# Fitting a helical minibinder to a DUF3305 domain

The target, a DUF3305 domain-containing protein from Pseudomonadota, poses a mixed chemical problem. Its site combines strands bearing leucine and isoleucine, loops rich in glycine and proline, and a few charged residues. A binder has to cover nonpolar surface without leaving charges or exposed backbone groups cut off from both water and hydrogen-bond partners.

Target sequence: MQLASLPIAVIMQRRVVQHRWADEVWSAIAVLTDPGGLPPMQPLPSGGGREAYLVSGLELQLYPDENDGYFENWIAPESKVFVMWRMQEGRAMPLKASVSYAEGTRMFDSGEAADGVAMPPDIHNWLAGYLREHYQPRDPGERHGRRARRQER

Starting minibinder, 79 residues: MSRFELYREFFRRNPDGFTVVFIYLLFRSMGGRVTFREYLEDPEIREEIMEMVLEFLEEELGFEPEDLEALREAFRRLA

Structure prediction before any mutation:
């Protein structure tokens, strides 16, 4: 039961490295709000040994059962957008993105390729609006107490 | 007119214009408040935004001088 969504585009990168175990490193490096009308995949101009490309067609989707994860990420010193990606036809392609800390943790724990990128200010503000409408934050002491009670079980 | 139509029409008229739109989108993601129309209409504003975004790409995303110059050259082809 989705309560909000935001179209996004992801900047993916391929870097050529001089390393005896690997010739290249793929990663997601940034997320932008997608206003619509962008090509599905567009290479960026490059002058060196790295390639960057913008991939559109994804959305951030917010579900109420992940609200704690959104809030924990939003108040973090460095809020992130978590991007899961896979190799498809010789290129790293983003499959899914989330602003939930819990979902990001699950991506990393699953063994899937994932990166946490800096949350842009406009997405941070968008998430703030969602949390203001759909989330009732608890006192910090109460949150710590809830965690302690869980550990006692 | 929807934002879809605005960007699509821009690309139709300017096939090499992706870099100009990309720089603007990044500027907006950073919290910039200049509209796309103002950006397209004022060369001094476009240049300032381009340099601000290139600085961000270098400092935050690790773009190297060669990549920044390639972006600058592509940007200025239409600016």

All structures and effects on binding described here are computed predictions, not measurements. Each trial is compared with the working design, the best variant up to that point.

## Trial 1: L61W

Binder Leu61, in helix 4, rests against target Ala30. When L61W is introduced into the working design, predicted binding is weakened, and leucine stays.

The tryptophan also reaches target Val31, Ala118 and Pro120 and hydrogen-bonds to the Ala118 backbone. Among changes elsewhere, binder Asp67 loses its hydrogen bonds to target Ser46 and Gly48. Accommodating the large ring may cost more than the added contacts return.

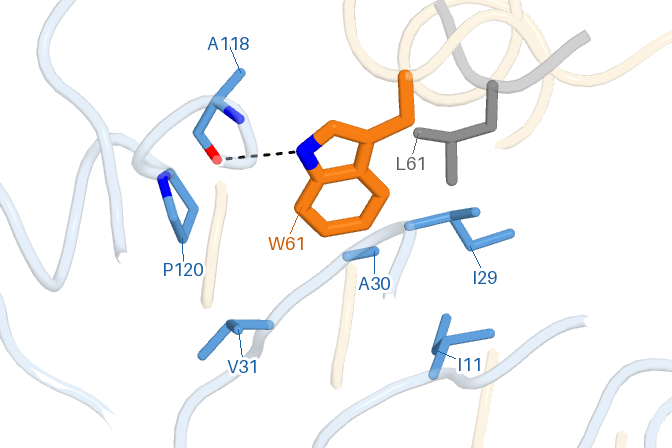
L61W near target Ala30, Val31, Ala118 and Pro120, with the old side chain gray, the new one orange and target residues blue. Throughout, dashed lines are the polar contacts of just the one model drawn; some don't hold up in repeat predictions, and the text doesn't count them.

## Trial 2: S29R

Binder Ser29, in helix 2, shares a backbone-to-backbone hydrogen bond with target Asp122. The S29R variant is expected to bind far less tightly than the working design and is set aside.

The variant cannot be placed reliably on the target. Such a close backbone approach plausibly leaves no room for arginine, despite the acidic residue nearby.

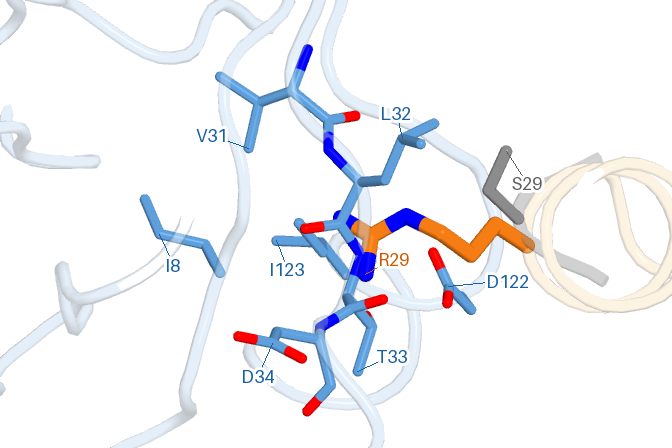
S29R laid onto the earlier design's pose, near target Leu32, Thr33 and Asp122.

## Trial 3: E66Y

Binder Glu66, in helix 5, lies against target Gly47. In the E66Y variant, the modelled bond with the target is weaker, so glutamate stays.

Tyrosine keeps the same contact, but neighboring binder Asp67 loses its hydrogen bond to the backbone of target Gly48. A bulky ring may fit poorly beside this glycine loop.

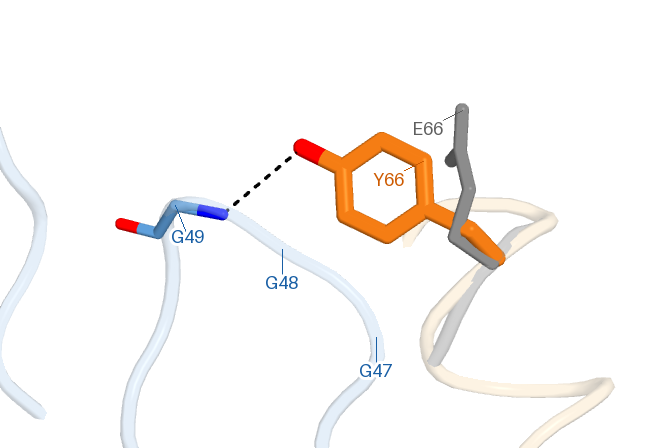
E66Y beside target Gly47, Gly48 and Gly49.

## Trial 4: E66T

The same binder glutamate, next to target Gly47, now becomes threonine. E66T leaves the predicted hold on the target about as it was and is not carried forward.

Threonine still meets target Gly47, while binder Leu26 loses contact with target Leu32. Negative charge appears dispensable here, which points to size or shape as tyrosine's problem.

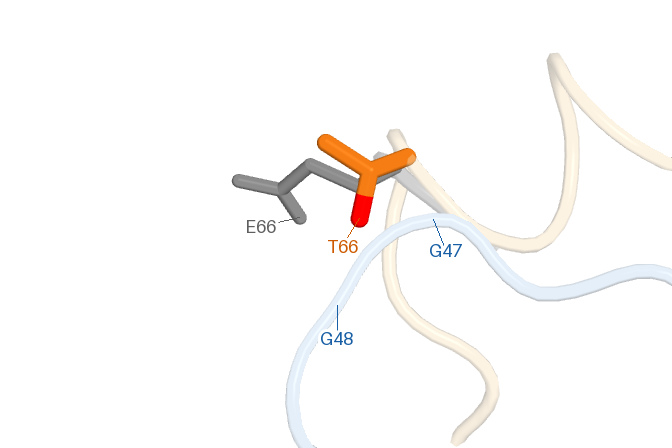
E66T beside target Gly47 and Gly48.

## Trial 5: F22E+R28Y

In binder helix 2, Phe22 covers target Ile11 and Leu44, while Arg28 only grazes target Asp122. When F22E+R28Y is introduced, predicted binding is greatly weakened, and the pair is dropped.

No dependable arrangement of the complex emerges. Pressing a carboxylate against nonpolar side chains is a likely cause, since it gives up water without gaining a partner, but R28Y may contribute too.

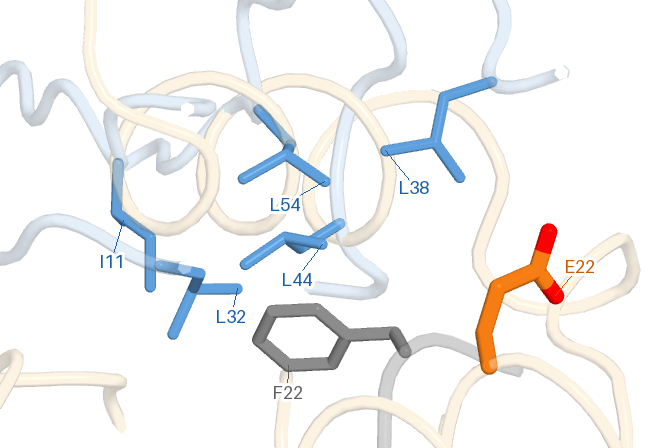
F22E laid onto the earlier design's pose, near target Ile11, Leu44 and Leu54.

## Trial 6: R28L+D67H

Binder Arg28 has only its marginal contact with target Asp122, whereas binder Asp67 hydrogen-bonds to target Ser46 and the backbone of Gly47 and Gly48. The R28L+D67H variant is predicted to bind far less tightly, and neither substitution is kept.

Binder Leu28 remains marginal. His67 touches target Ser46 and Gly47 without those hydrogen bonds, and binder Ala70 and Ala74 each lose contact with part of the same loop. A compact carboxylate suits a run of backbone NH groups, so its loss is the likelier cause, although it is not tested alone.

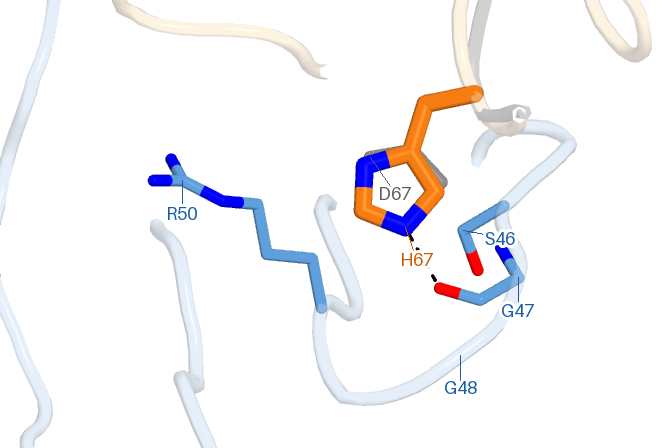
D67H beside target Ser46, Gly47, Gly48 and Arg50.

## Trial 7: F18Y+F22L

Binder Phe18 sits against target Gln42, Leu44 and Leu54, and binder Phe22 against target Ile11 and Leu44. In the F18Y+F22L variant, the computed bond with the target is far weaker, so both phenylalanines stay.

The variant's position on the target is uncertain. Both substitutions look conservative, but one adds a hydroxyl that needs a partner and the other removes a broad ring. Either could spoil a close nonpolar fit.

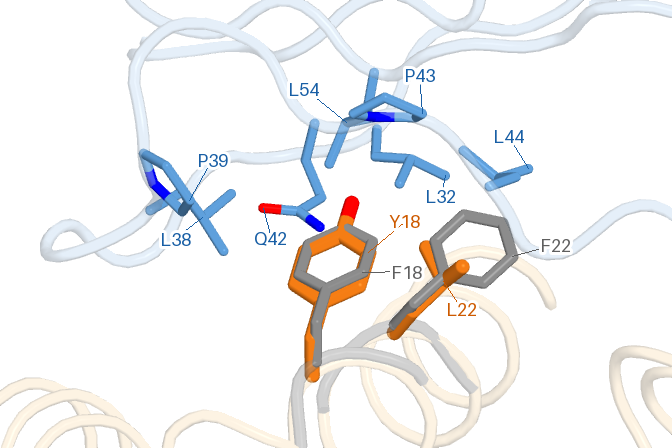
F18Y+F22L near target Gln42, Leu44 and Leu54.

## Trial 8: G62D

Gly62, in a binder loop, has no consistent contact with the target. G62D leaves the modelled hold essentially as it was, and glycine is retained.

Binder Asp62 hydrogen-bonds to target Arg50 through its backbone. Such a bond needs no particular side chain, which may be why the added charge brings no clear benefit.

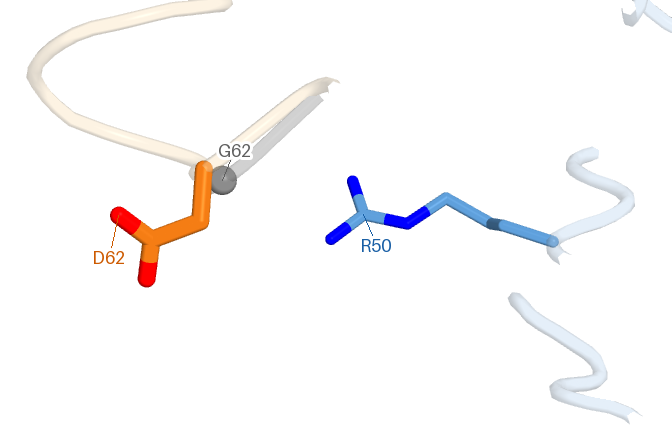
G62D beside target Arg50.

## Trial 9: R3E+F4D

In binder helix 1, Arg3 makes no lasting target contact, while Phe4 leans on target Pro35 and Gly36. When R3E+F4D is introduced, predicted binding is greatly improved. This variant becomes the working design.

Neither new residue touches the target consistently. Elsewhere, binder Ser29 gains contact with target Leu32 and a hydrogen bond to Asp122, and binder Phe63 reaches target Ile29. The local contacts do not explain the gain. Acidic residues often stabilize the start of a helix, which might help the binder settle, but neither substitution can be credited separately.

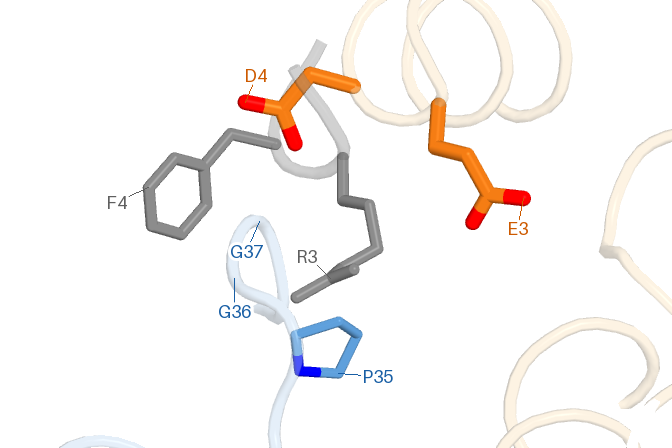
R3E+F4D near target Pro35, Gly36 and Gly37.

## Trial 10: R28A+M30E

Binder Arg28 and Met30 lightly brush target Asp122 and Pro121, respectively. The R28A+M30E variant is expected to bind far less tightly than the working design and is discarded.

The binder shifts, with its Ala28 clear of the target and its Glu30 against target Asp122. Binder Thr19 and Phe22 gain contacts, but Phe18 leaves target Gln42, Leu44 and Leu54. Removing a positive charge and adding a negative one near an aspartate may push helix 2 out of place.

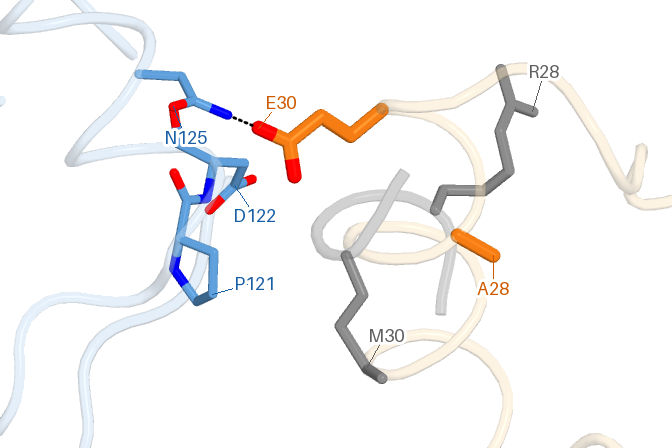
R28A+M30E near target Pro121, Asp122 and Asn125, with the old binder laid onto the new pose.

## Trial 11: G62N+E66Y

In the working design, the backbone of binder Gly62 now hydrogen-bonds to target Arg50, and binder Glu66 still meets target Gly47. In the G62N+E66Y variant, the predicted bond with the target is weaker, so the pair is not kept.

Both contacts survive and therefore do not explain the loss. Tyrosine is the stronger suspect, given its earlier result alone.

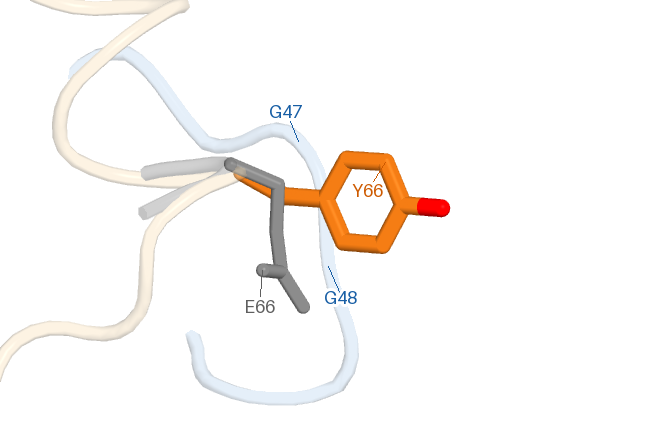
E66Y beside target Gly47 and Gly48.

## Trial 12: L25R

Binder Leu25, in helix 2, nestles against target Pro35 and Leu38. L25R leaves the computed hold on the target looser, and leucine stays.

Arginine keeps target Pro35 and hydrogen-bonds to the backbone and side chain of Thr33, but gives up Leu38. Binder Phe18 gains target Pro39, while binder Phe63 loses target Ile29. The new hydrogen bonds compete with water and probably fail to repay the lost nonpolar contact.

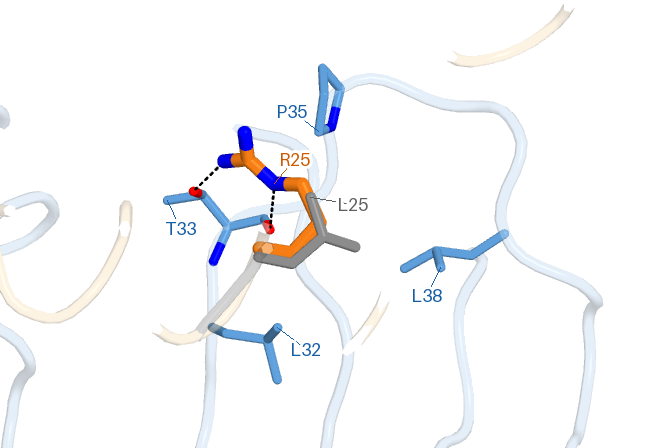
L25R among target Leu32, Thr33, Pro35 and Leu38.

## Trial 13: L26Q+L61V

Binder Leu26 touches target Leu32. Binder Leu61 covers target Ile29 and Ala30, and its backbone hydrogen-bonds to target Arg50. When L26Q+L61V is introduced, modelled binding is greatly weakened, so both leucines remain.

The binder moves, and neither new residue holds a contact. Binder Phe22, Gly62 and Phe63 also lose interactions. Glutamine is polar and valine has a shorter reach, so together they may remove support along the target's strands.

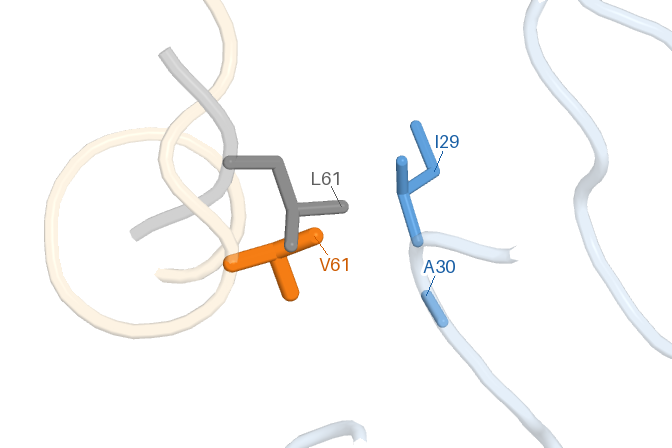
L61V beside target Ile29 and Ala30.

## Trial 14: F10W

Binder Phe10, in helix 1, has no persistent contact with the target. Taken alone, F10W is predicted to give tighter binding, and it joins the working design.

Trp10 also stays off the target. However, binder Arg8 gains a hydrogen bond to the backbone of target Pro35, and binder Phe11 meets target Gly37 and Leu38, while binder Leu61 loses its bond to target Arg50. The larger ring may act indirectly, adjusting how helix 1 presents its other side chains.

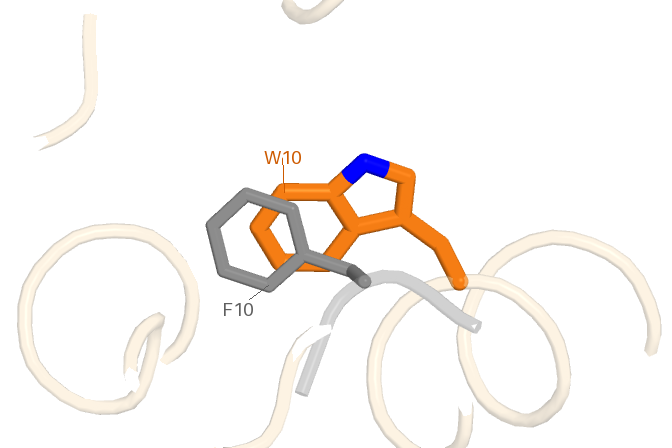
F10W, with no target residue close enough to be drawn.

## Trial 15: L25P

Binder Leu25 now contacts target Leu32, Pro35 and Leu38. In the L25P variant, the predicted bond with the target is far weaker, and the substitution is rejected.

No reliable bound structure is obtained. Proline lacks the backbone NH that a helix uses for hydrogen bonding, so it probably distorts helix 2 as well as removing leucine's contacts.

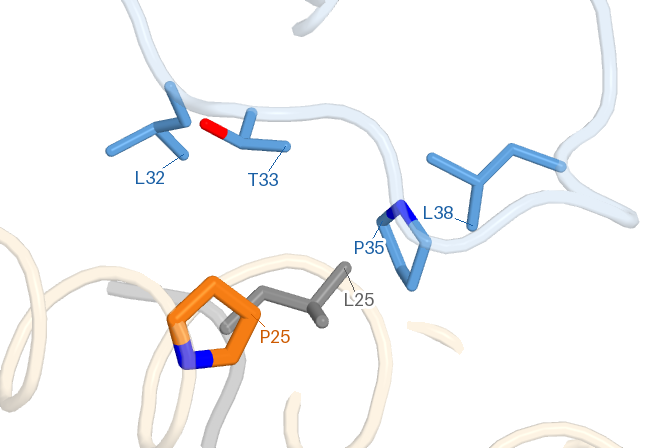
L25P near target Leu32, Thr33, Pro35 and Leu38.

## Trial 16: L25K+F63N

Binder Leu25 occupies the same nonpolar patch, and Phe63, in a binder loop, lies against target Ile29 and Leu44. L25K+F63N leaves the expected hold far looser, so the working design is unchanged.

The complex is too uncertain for contacts to be read. Making both nonpolar positions polar probably removes much of the benefit of burying them, though their shares cannot be separated.

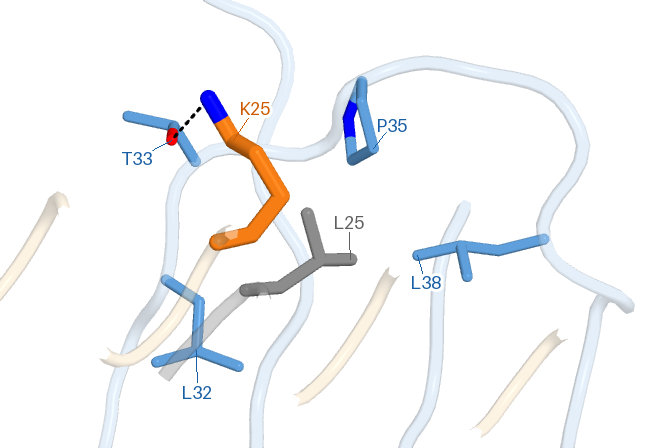
L25K near target Leu32, Thr33, Pro35 and Leu38.

## Trial 17: Y7I

Binder Tyr7, in helix 1, touches target Pro35 and hydrogen-bonds to the backbone of target Gly36. When Y7I is introduced, predicted binding is improved, and the substitution is carried forward.

Isoleucine keeps the proline contact without the hydrogen bond. Binder Arg8 now also rests on target Pro35 and binder Arg28 hydrogen-bonds to target Thr33, although binder Leu25 loses target Leu38. The smaller side chain may let its neighbors approach more closely.

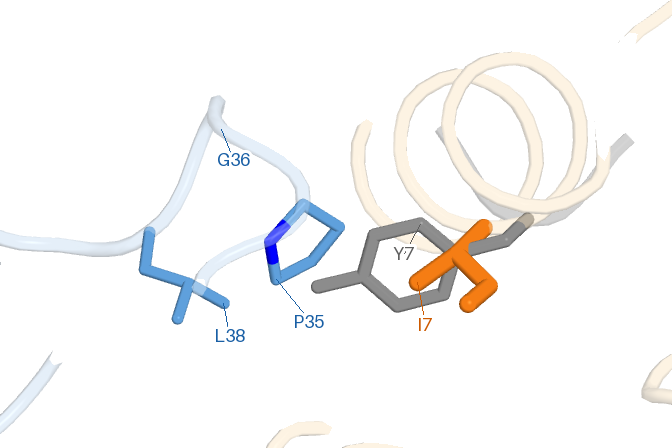
Y7I beside target Pro35, Gly36 and Leu38.

## What this target wants from a binder

The best design overall carries R3E+F4D+Y7I+F10W and is predicted to bind far better than the start.

Final sequence: MSEDELIREWFRRNPDGFTVVFIYLLFRSMGGRVTFREYLEDPEIREEIMEMVLEFLEEELGFEPEDLEALREAFRRLA

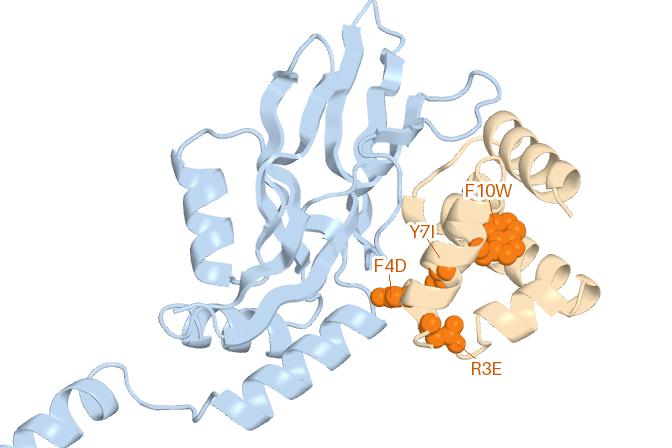
The whole final complex, with the target pale blue, the binder pale orange and the side chains that differ from the start as orange spheres.

The predictions favor a nonpolar center. Binder Phe18 and Phe22 cover target Leu44 and Leu54, binder Leu25 and Leu26 meet target Leu32, and binder Leu61 and Phe63 meet target Ile29. Beside this center they favor a small residue at binder position 29, and aspartate at 67 to hydrogen-bond with the target loop from Ser46 to Arg50. Much of this evidence comes from paired substitutions, so it supports the group more firmly than each member.

In binder helix 1, near target Pro35, the favored combination is an acidic pair at positions 3 and 4, isoleucine at 7 and tryptophan at 10. These appear to help mainly through contacts made by other residues.

The predictions disfavor polar or charged side chains in the binder's nonpolar center, proline at 25, arginine at 29, large rings at 61 or 66, and a shift toward negative charge near target Asp122. They tend to favor preserving the nonpolar fit and the loop hydrogen bonds over adding contacts at their expense.